Antibody substitutions against an inhibitor I9 domain

This site on the inhibitor I9 domain-containing protein from Ustilaginomycotina posed a problem of mixed chemistry. Its strands, loops and helix placed acidic side chains among methionines and aromatic rings, so a binder had to cover nonpolar surface without leaving carboxylates cut off from water or a partner.

Target sequence: MAEHKPYMVIFKDGTPQSAIEEQKTKVQQAGGTIKQTFDSSIMKGFAATLPDSFAQELTTASVGGKHEHIEYVEPDSEVKTV

Starting antibody Fv: VH: EVQLVESGGGLVQPKGSLKLSCAASGFTFIKYGMNWVRQAPGKGLEWVARINHAFLNYVTYYADSVKDRFTISRDDSQSMLYLQMNNLKTEDTAMYYCVRGIYGYWGQGTSVTVSS VL: DIQMTQSPASLSASVGETVTITCRASGNINNWLAWFQQKQGKSPQLLVYNANNLADGVPSRFSGSGSGTQYSLKINSLQPEDFGSYYCQHTGSPLLTFGGGTKLEIK

Folding the sequences together gives this model.
Amino acid sequence: MAEHKPYMVIFKDGTPQSAIEEQKTKVQQAGGTIKQTFDSSIMKGFAATLPDSFAQELTTASVGGKHEHIEYVEPDSEVKTV
Amino acid sequence: EVQLVESGGGLVQPKGSLKLSCAASGFTFIKYGMNWVRQAPGKGLEWVARINHAFLNYVTYYADSVKDRFTISRDDSQSMLYLQMNNLKTEDTAMYYCVRGIYGYWGQGTSVTVSS
Amino acid sequence: DIQMTQSPASLSASVGETVTITCRASGNINNWLAWFQQKQGKSPQLLVYNANNLADGVPSRFSGSGSGTQYSLKINSLQPEDFGSYYCQHTGSPLLTFGGGTKLEIK
């Protein structure tokens, strides 16, 4: 089983809620766990534990603004995996 | 275009204080964690401090070498990052860079010289 | 806490040569590694992220490789503009950890 670590997934402004929920579902299907959701007018995203390989896929897809919905993915230092 | 412009560097005596600023533009500042990284003349890169965004409660982190002397802060309404440097030592002499997130949009730096 | 050990500290090479710079992590970093180039008097610029992905605008003569604790940056067919300093960085933590750097000088 791949090691799971905490990550922040932050969405672009105007991302539909349905796309956010789809991404959460993809995280769960990859074996991750949603830990916290951020839903404000200025920032939408979630904190989750993810396999490193899945987090790297998301980062690669997002660098340079390339992902339709994800602005960035970064490791989350406030949450430590057990 | 992402821009980070540092200012506030200069010549200061040991035990003195200095406040650095970084003006951010071209991106939504409040969404990003921000860092200071320094480089002593002819030396490598040394991370100094980080401040998270609001959704991680603005939690701050410091390198051991600056802990209790430096304070990182931010003003999201003005898109500004700050570094308050107190009790300065000669080994704090460096170019100080403002850095967005982990993957490295860097400013051009502001020079701090701590000398008698 | 992850520590990054970079080698060599300095390297002399001629235009047209191929060079390799290495970075060793004190523990497994699972390809969370970036490479930066710093030309004299300038700030660092991202070259490679996630061990082997080229940043936008970086020439294909640069390549990154490695896994686990051992990573490399390879520069094929050196050009005059490639001389400067190179740093690795662990990116698997929001606390930025850099290698000691490699100064690449013209022979």

All structures and outcomes here are model predictions, and experiments might show otherwise. Numbering is sequential along each chain. Antibody residues are marked heavy or light, and unmarked residues belong to the target. Each variant was made from the parent, meaning the best design at that point, and replaced it only where stated.

1. Heavy Y32L underperformed in silico. In CDR-H1, the tyrosine had rested against Glu71 and Tyr72 and hydrogen-bonded to Glu71. Leucine retained only the Tyr72 contact, and the backbone of heavy Ile102 lost its hydrogen bond to Glu74. A branched side chain probably covered this patch less well than a flat ring.

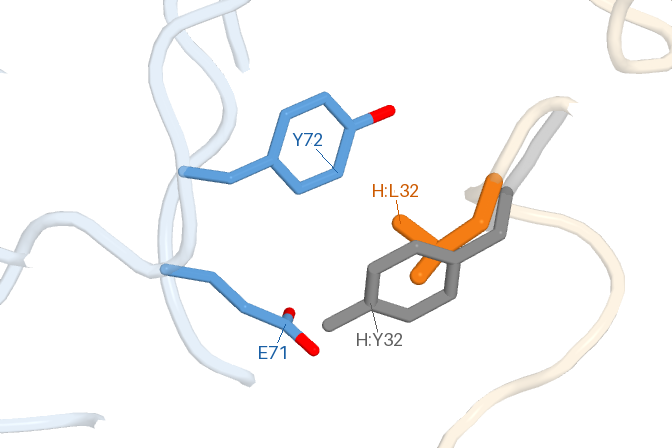
Heavy Y32L beside Glu71 and Tyr72, with the old side chain gray, the new one orange and target residues blue. In every panel, a dashed line is a polar contact in that particular model; a bond that most other predictions lack is treated as absent in the text.

2. Light W32D/G92P was computed to be unfavorable. The CDR-L1 tryptophan had hydrogen-bonded to Tyr7 and covered Tyr7, Ala55 and Gln56, whereas aspartate only grazed Gln56. In CDR-L3, proline gave up glycine's faint contact with Pro75. Replacing a large ring with a small acid near an acidic surface was a plausible cost, although the substitutions were not separated.

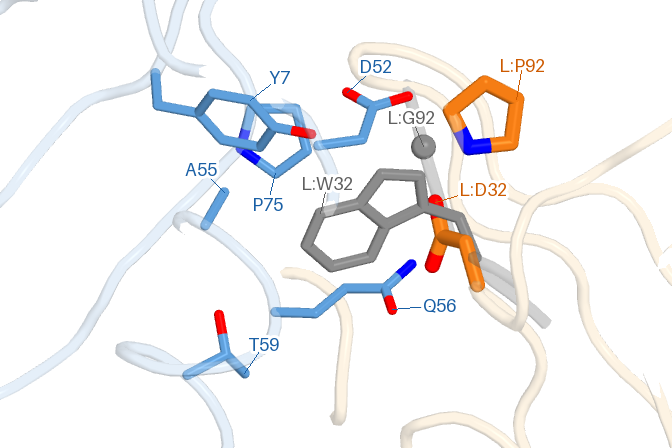
Light W32D/G92P with Tyr7, Ala55, Gln56 and Pro75.

3. With heavy L56R, the modelled interface improved. Leucine in CDR-H2 had leaned on Met8. Arginine instead formed a salt bridge with Asp76, hydrogen-bonded to Gln36 and lay against Glu78. Its reach and positive charge appeared to suit this acidic edge, outweighing a lost hydrogen bond between heavy His53 and Tyr72. This variant became the parent.

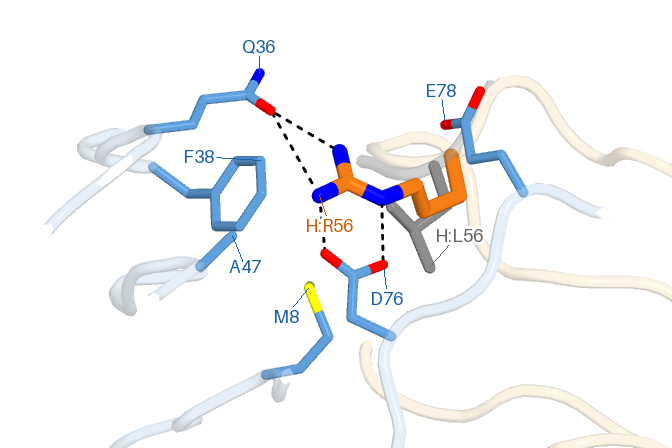
Heavy L56R among Met8, Gln36, Asp76 and Glu78.

4. Light N30Q was predicted to be harmless but brought no gain. The longer CDR-L1 amide hydrogen-bonded to Lys5 in place of Asp52, while still touching Asp52 and keeping its backbone bond to Gln56. The exchange of polar partners seemed roughly even.

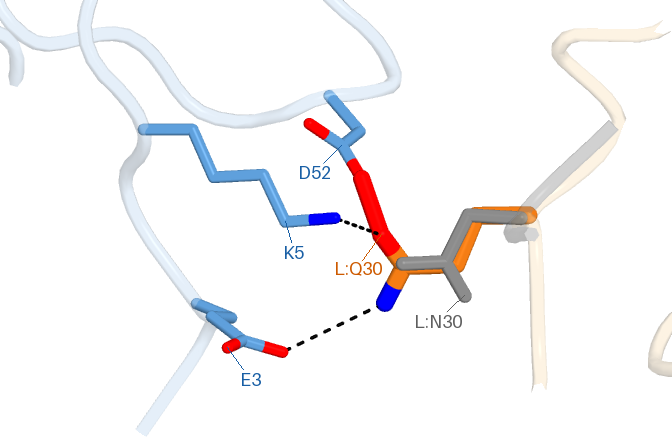
Light N30Q near Glu3, Lys5 and Asp52.

5. Light W32K matched the parent in silico. Tryptophan's hydrogen bond to Tyr7 and its spread across Tyr7, Asp52, Ala55 and Gln56 gave way to a salt bridge and close contact with Asp52. Heavy Asn52 also gained a hydrogen bond to Ser77. Charge pairing may have compensated for the missing ring, which the earlier aspartate could not have done.

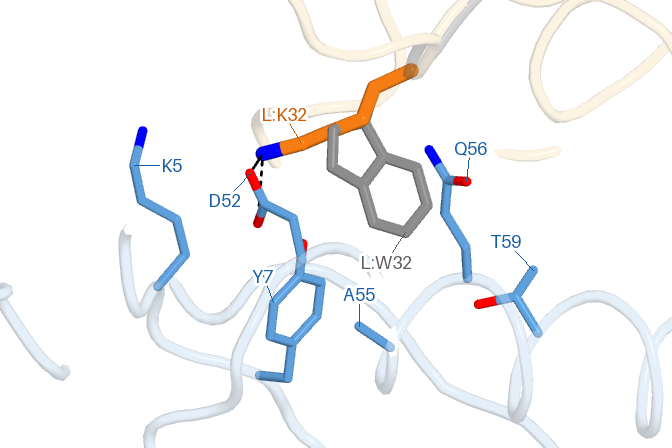
Light W32K with Tyr7, Asp52, Ala55 and Gln56.

6. Heavy Y32D/light P94W was computed to be neutral. Aspartate lost tyrosine's hold on Glu71 and scarcely reached Tyr72, although heavy Arg100 gained a salt bridge to Glu71. In CDR-L3, where proline had simply touched Ser77, tryptophan hydrogen-bonded to Glu74 and the Pro75 backbone, covered Asp76 and Ser77, and bonded to Ser77 through its own backbone. Gains there may have masked a loss in CDR-H1.

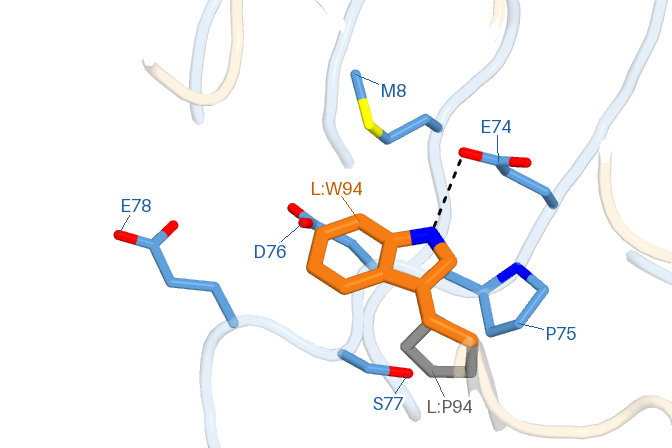
Light P94W alongside Glu74, Pro75, Asp76 and Ser77.

7. Heavy T28R/Y32Q left predicted binding about the same. Arginine in CDR-H1 replaced threonine's hydrogen bond to Asp13 with a salt bridge and also bonded to the Ile42 backbone. Glutamine preserved the Glu71 hydrogen bond and Tyr72 contact but no longer lay against Glu71, while heavy His53 lost contact with Met43. These effects may have cancelled.

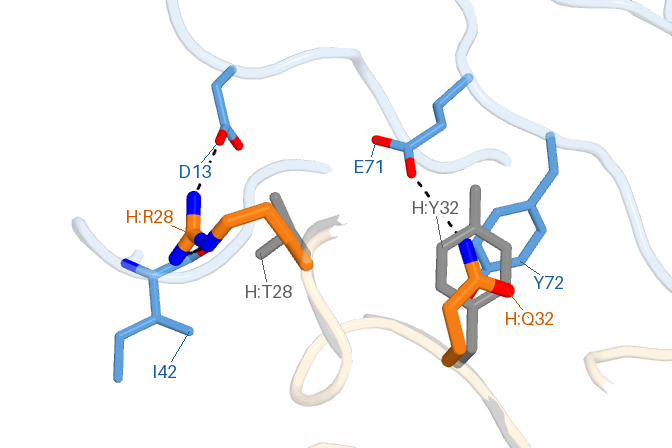
Heavy T28R/Y32Q with Asp13, Ile42, Glu71 and Tyr72.

8. Light Y49K made the antibody less likely to bind, by the model. This framework tyrosine had covered Thr60 and Val63, but lysine reached only Val63. New contacts elsewhere, including heavy His53 and heavy Arg56 against Met8, did not compensate. The uncharged patch probably suited a ring better than a flexible cation.

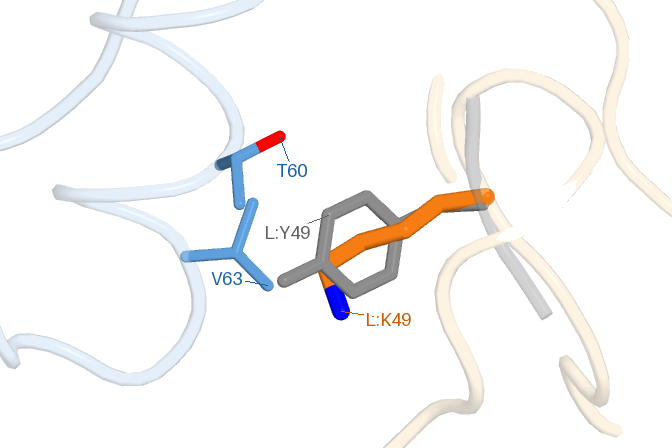
Light Y49K beside Thr60 and Val63.

9. Under light N30S/Y49W, the modelled interface deteriorated. Serine kept asparagine's interactions with Asp52 and Gln56, and tryptophan added Thr59 to tyrosine's contacts with Thr60 and Val63. The contacts did not explain the decline, and neither substitution could be blamed individually.

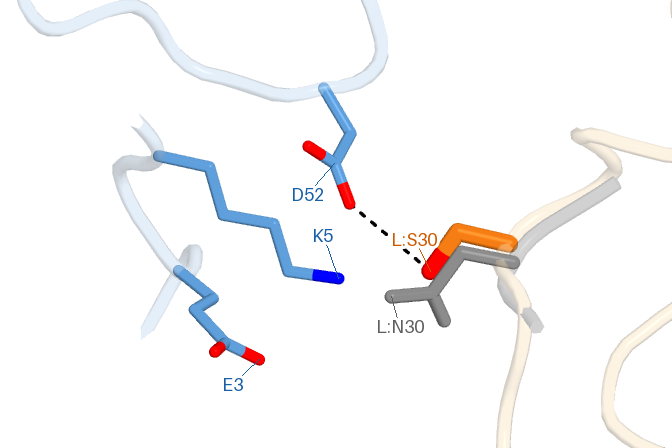
Light N30S near Glu3, Lys5 and Asp52.

10. Heavy Y32F outperformed the parent in silico. Removing the hydroxyl ended the hydrogen bond to Glu71, but the ring stayed against Glu71 and Tyr72, and light Trp32 gained a hydrogen bond to Asp52. Together with the leucine result, this suggested that the ring was the useful part of the tyrosine. The substitution joined heavy L56R in the parent.

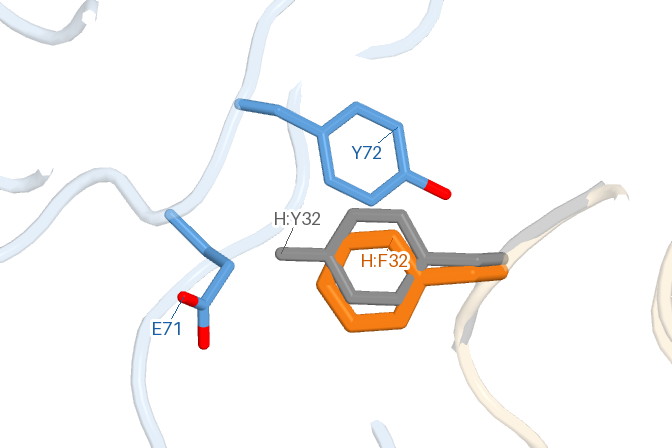
Heavy Y32F beside Glu71 and Tyr72.

11. Heavy A54K/light Y49F was predicted to be helpful. Tyrosine had touched only Val63 in this parent, whereas phenylalanine spanned Thr59, Thr60 and Val63. In CDR-H2, neither alanine nor lysine made a lasting target contact. Better seating of the ring or long-range attraction between lysine and the acidic surface could have contributed, but neither was isolated. Both substitutions were carried forward.

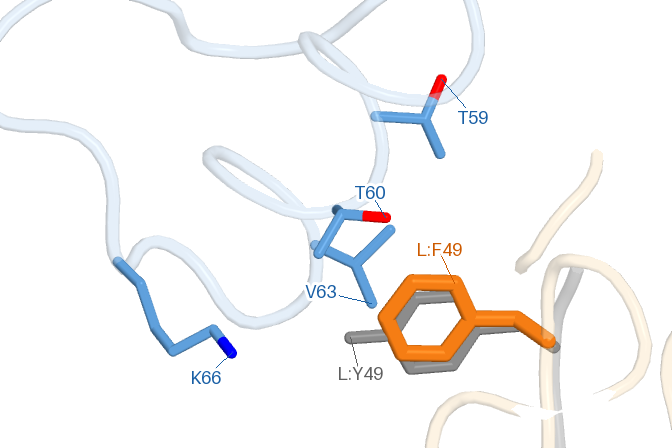
Light Y49F with Thr59, Thr60, Val63 and Lys66.

12. Heavy K31N was computed to be unfavorable. The CDR-H1 lysine had formed salt bridges with Asp13 and Glu71 and a hydrogen bond to the Phe11 backbone. Asparagine lost these, although it kept the Met43 contact and the backbone bond to Tyr72 and newly touched Ile10. Contacts from CDR-H2 to Met8 and Ile42 also thinned. A short, neutral amide apparently could not replace a cation between the carboxylates.

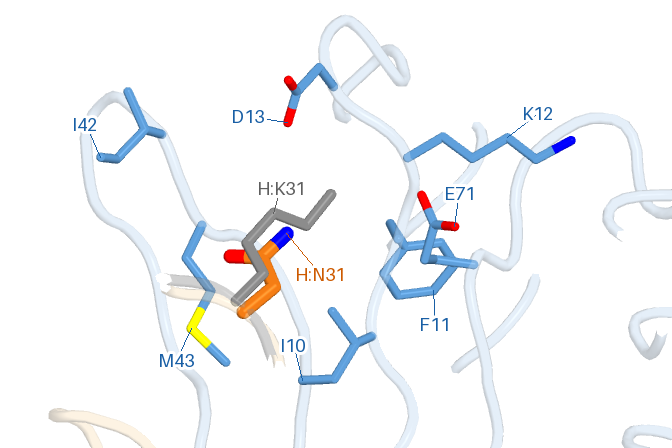
Heavy K31N among Ile10, Phe11, Asp13, Met43 and Glu71.

13. Heavy Y103K/light G92Y underperformed by a wide margin in silico. The CDR-H3 tyrosine had rested on Thr59 and Val63, which lysine merely brushed. The new CDR-L3 tyrosine engaged Glu3 and Lys5, where glycine had only skimmed Pro75. Meanwhile, light Trp32 lost Asp52 and light Phe49 lost Thr59. Weakened coverage along the helix was a likely cause, though either substitution could have contributed.

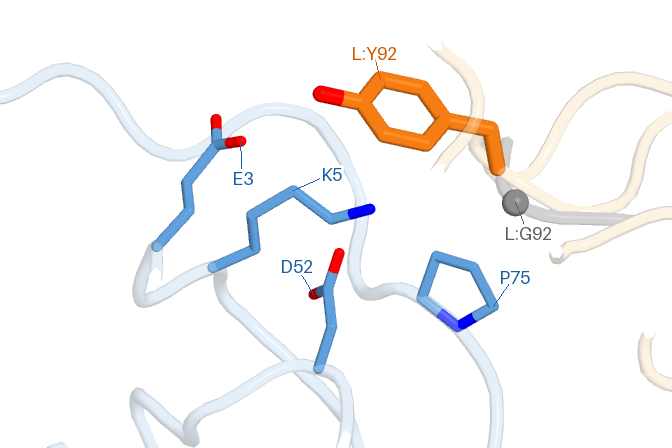
Light G92Y with Glu3, Lys5, Asp52 and Pro75.

14. With light A55L/P94R, binding was about as likely as before, by the model. Leucine in CDR-L2 made glancing contact with Val63 and Gly64, where alanine had had no stable partner. Arginine hydrogen-bonded to Ser77 but gave up proline's Pro75 contact, and light Asp56 lost its salt bridge to Lys66. The gains and losses seemed to balance.

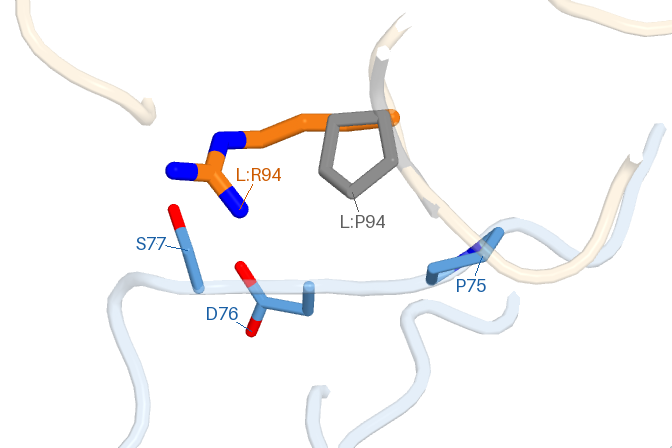
Light P94R alongside Pro75, Asp76 and Ser77.

15. Heavy V59I made no appreciable difference in silico. Neither side chain at this CDR-H2 position engaged the target consistently, which fitted the neutral result, although heavy Tyr61 gained a hydrogen bond to Ser77.

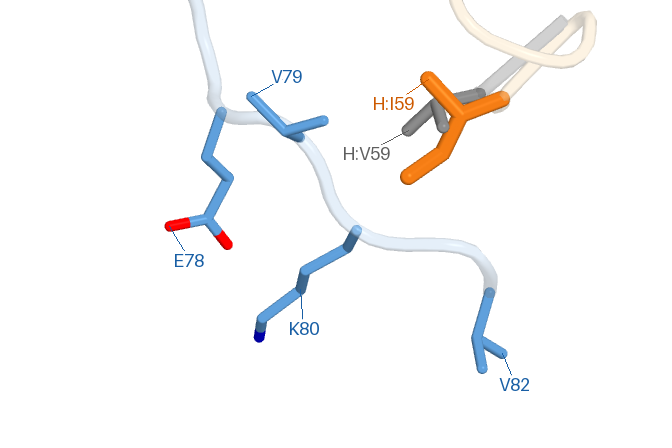
Heavy V59I with Glu78, Val79, Lys80 and Val82.

The best design was variant 11, which carried heavy Y32F/A54K/L56R and light Y49F. It far outperformed the starting antibody in silico, and its interface was predicted with confidence.

Final sequence: VH: EVQLVESGGGLVQPKGSLKLSCAASGFTFIKFGMNWVRQAPGKGLEWVARINHKFRNYVTYYADSVKDRFTISRDDSQSMLYLQMNNLKTEDTAMYYCVRGIYGYWGQGTSVTVSS VL: DIQMTQSPASLSASVGETVTITCRASGNINNWLAWFQQKQGKSPQLLVFNANNLADGVPSRFSGSGSGTQYSLKINSLQPEDFGSYYCQHTGSPLLTFGGGTKLEIK

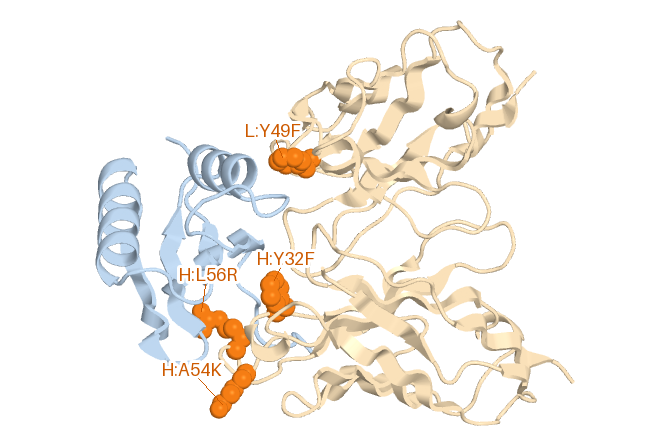
The final complex, with the target pale blue, the binder pale orange and side chains that differ from the start as orange spheres.

Overall, the predictions favored long cations where carboxylates were within reach: heavy Lys31 between Asp13 and Glu71, heavy Arg56 at Asp76, and the unvaried heavy Arg50 at Glu74. They favored aromatic rings for covering surface, with heavy Phe32 against Glu71 and Tyr72 and, on evidence partly from paired substitutions, light Phe49 and heavy Tyr103 around Thr59 and Val63. Light Trp32 spanned Tyr7 and the helix, though lysine served comparably. Heavy Phe55 covered the nonpolar patch of Phe38, Ile42 and Met43, and heavy Ile102 lay against Glu74 and Pro75, but neither was varied.

The predictions argued against a short, neutral replacement for heavy Lys31, leucine at heavy position 32, and lysine facing the Thr59, Thr60 and Val63 patch. Aspartate at light position 32, tryptophan at light position 49 and replacements for light Gly92 appeared only in unfavorable pairs, so they remained suspect. Additional contacts alone were an unreliable guide to better predicted binding.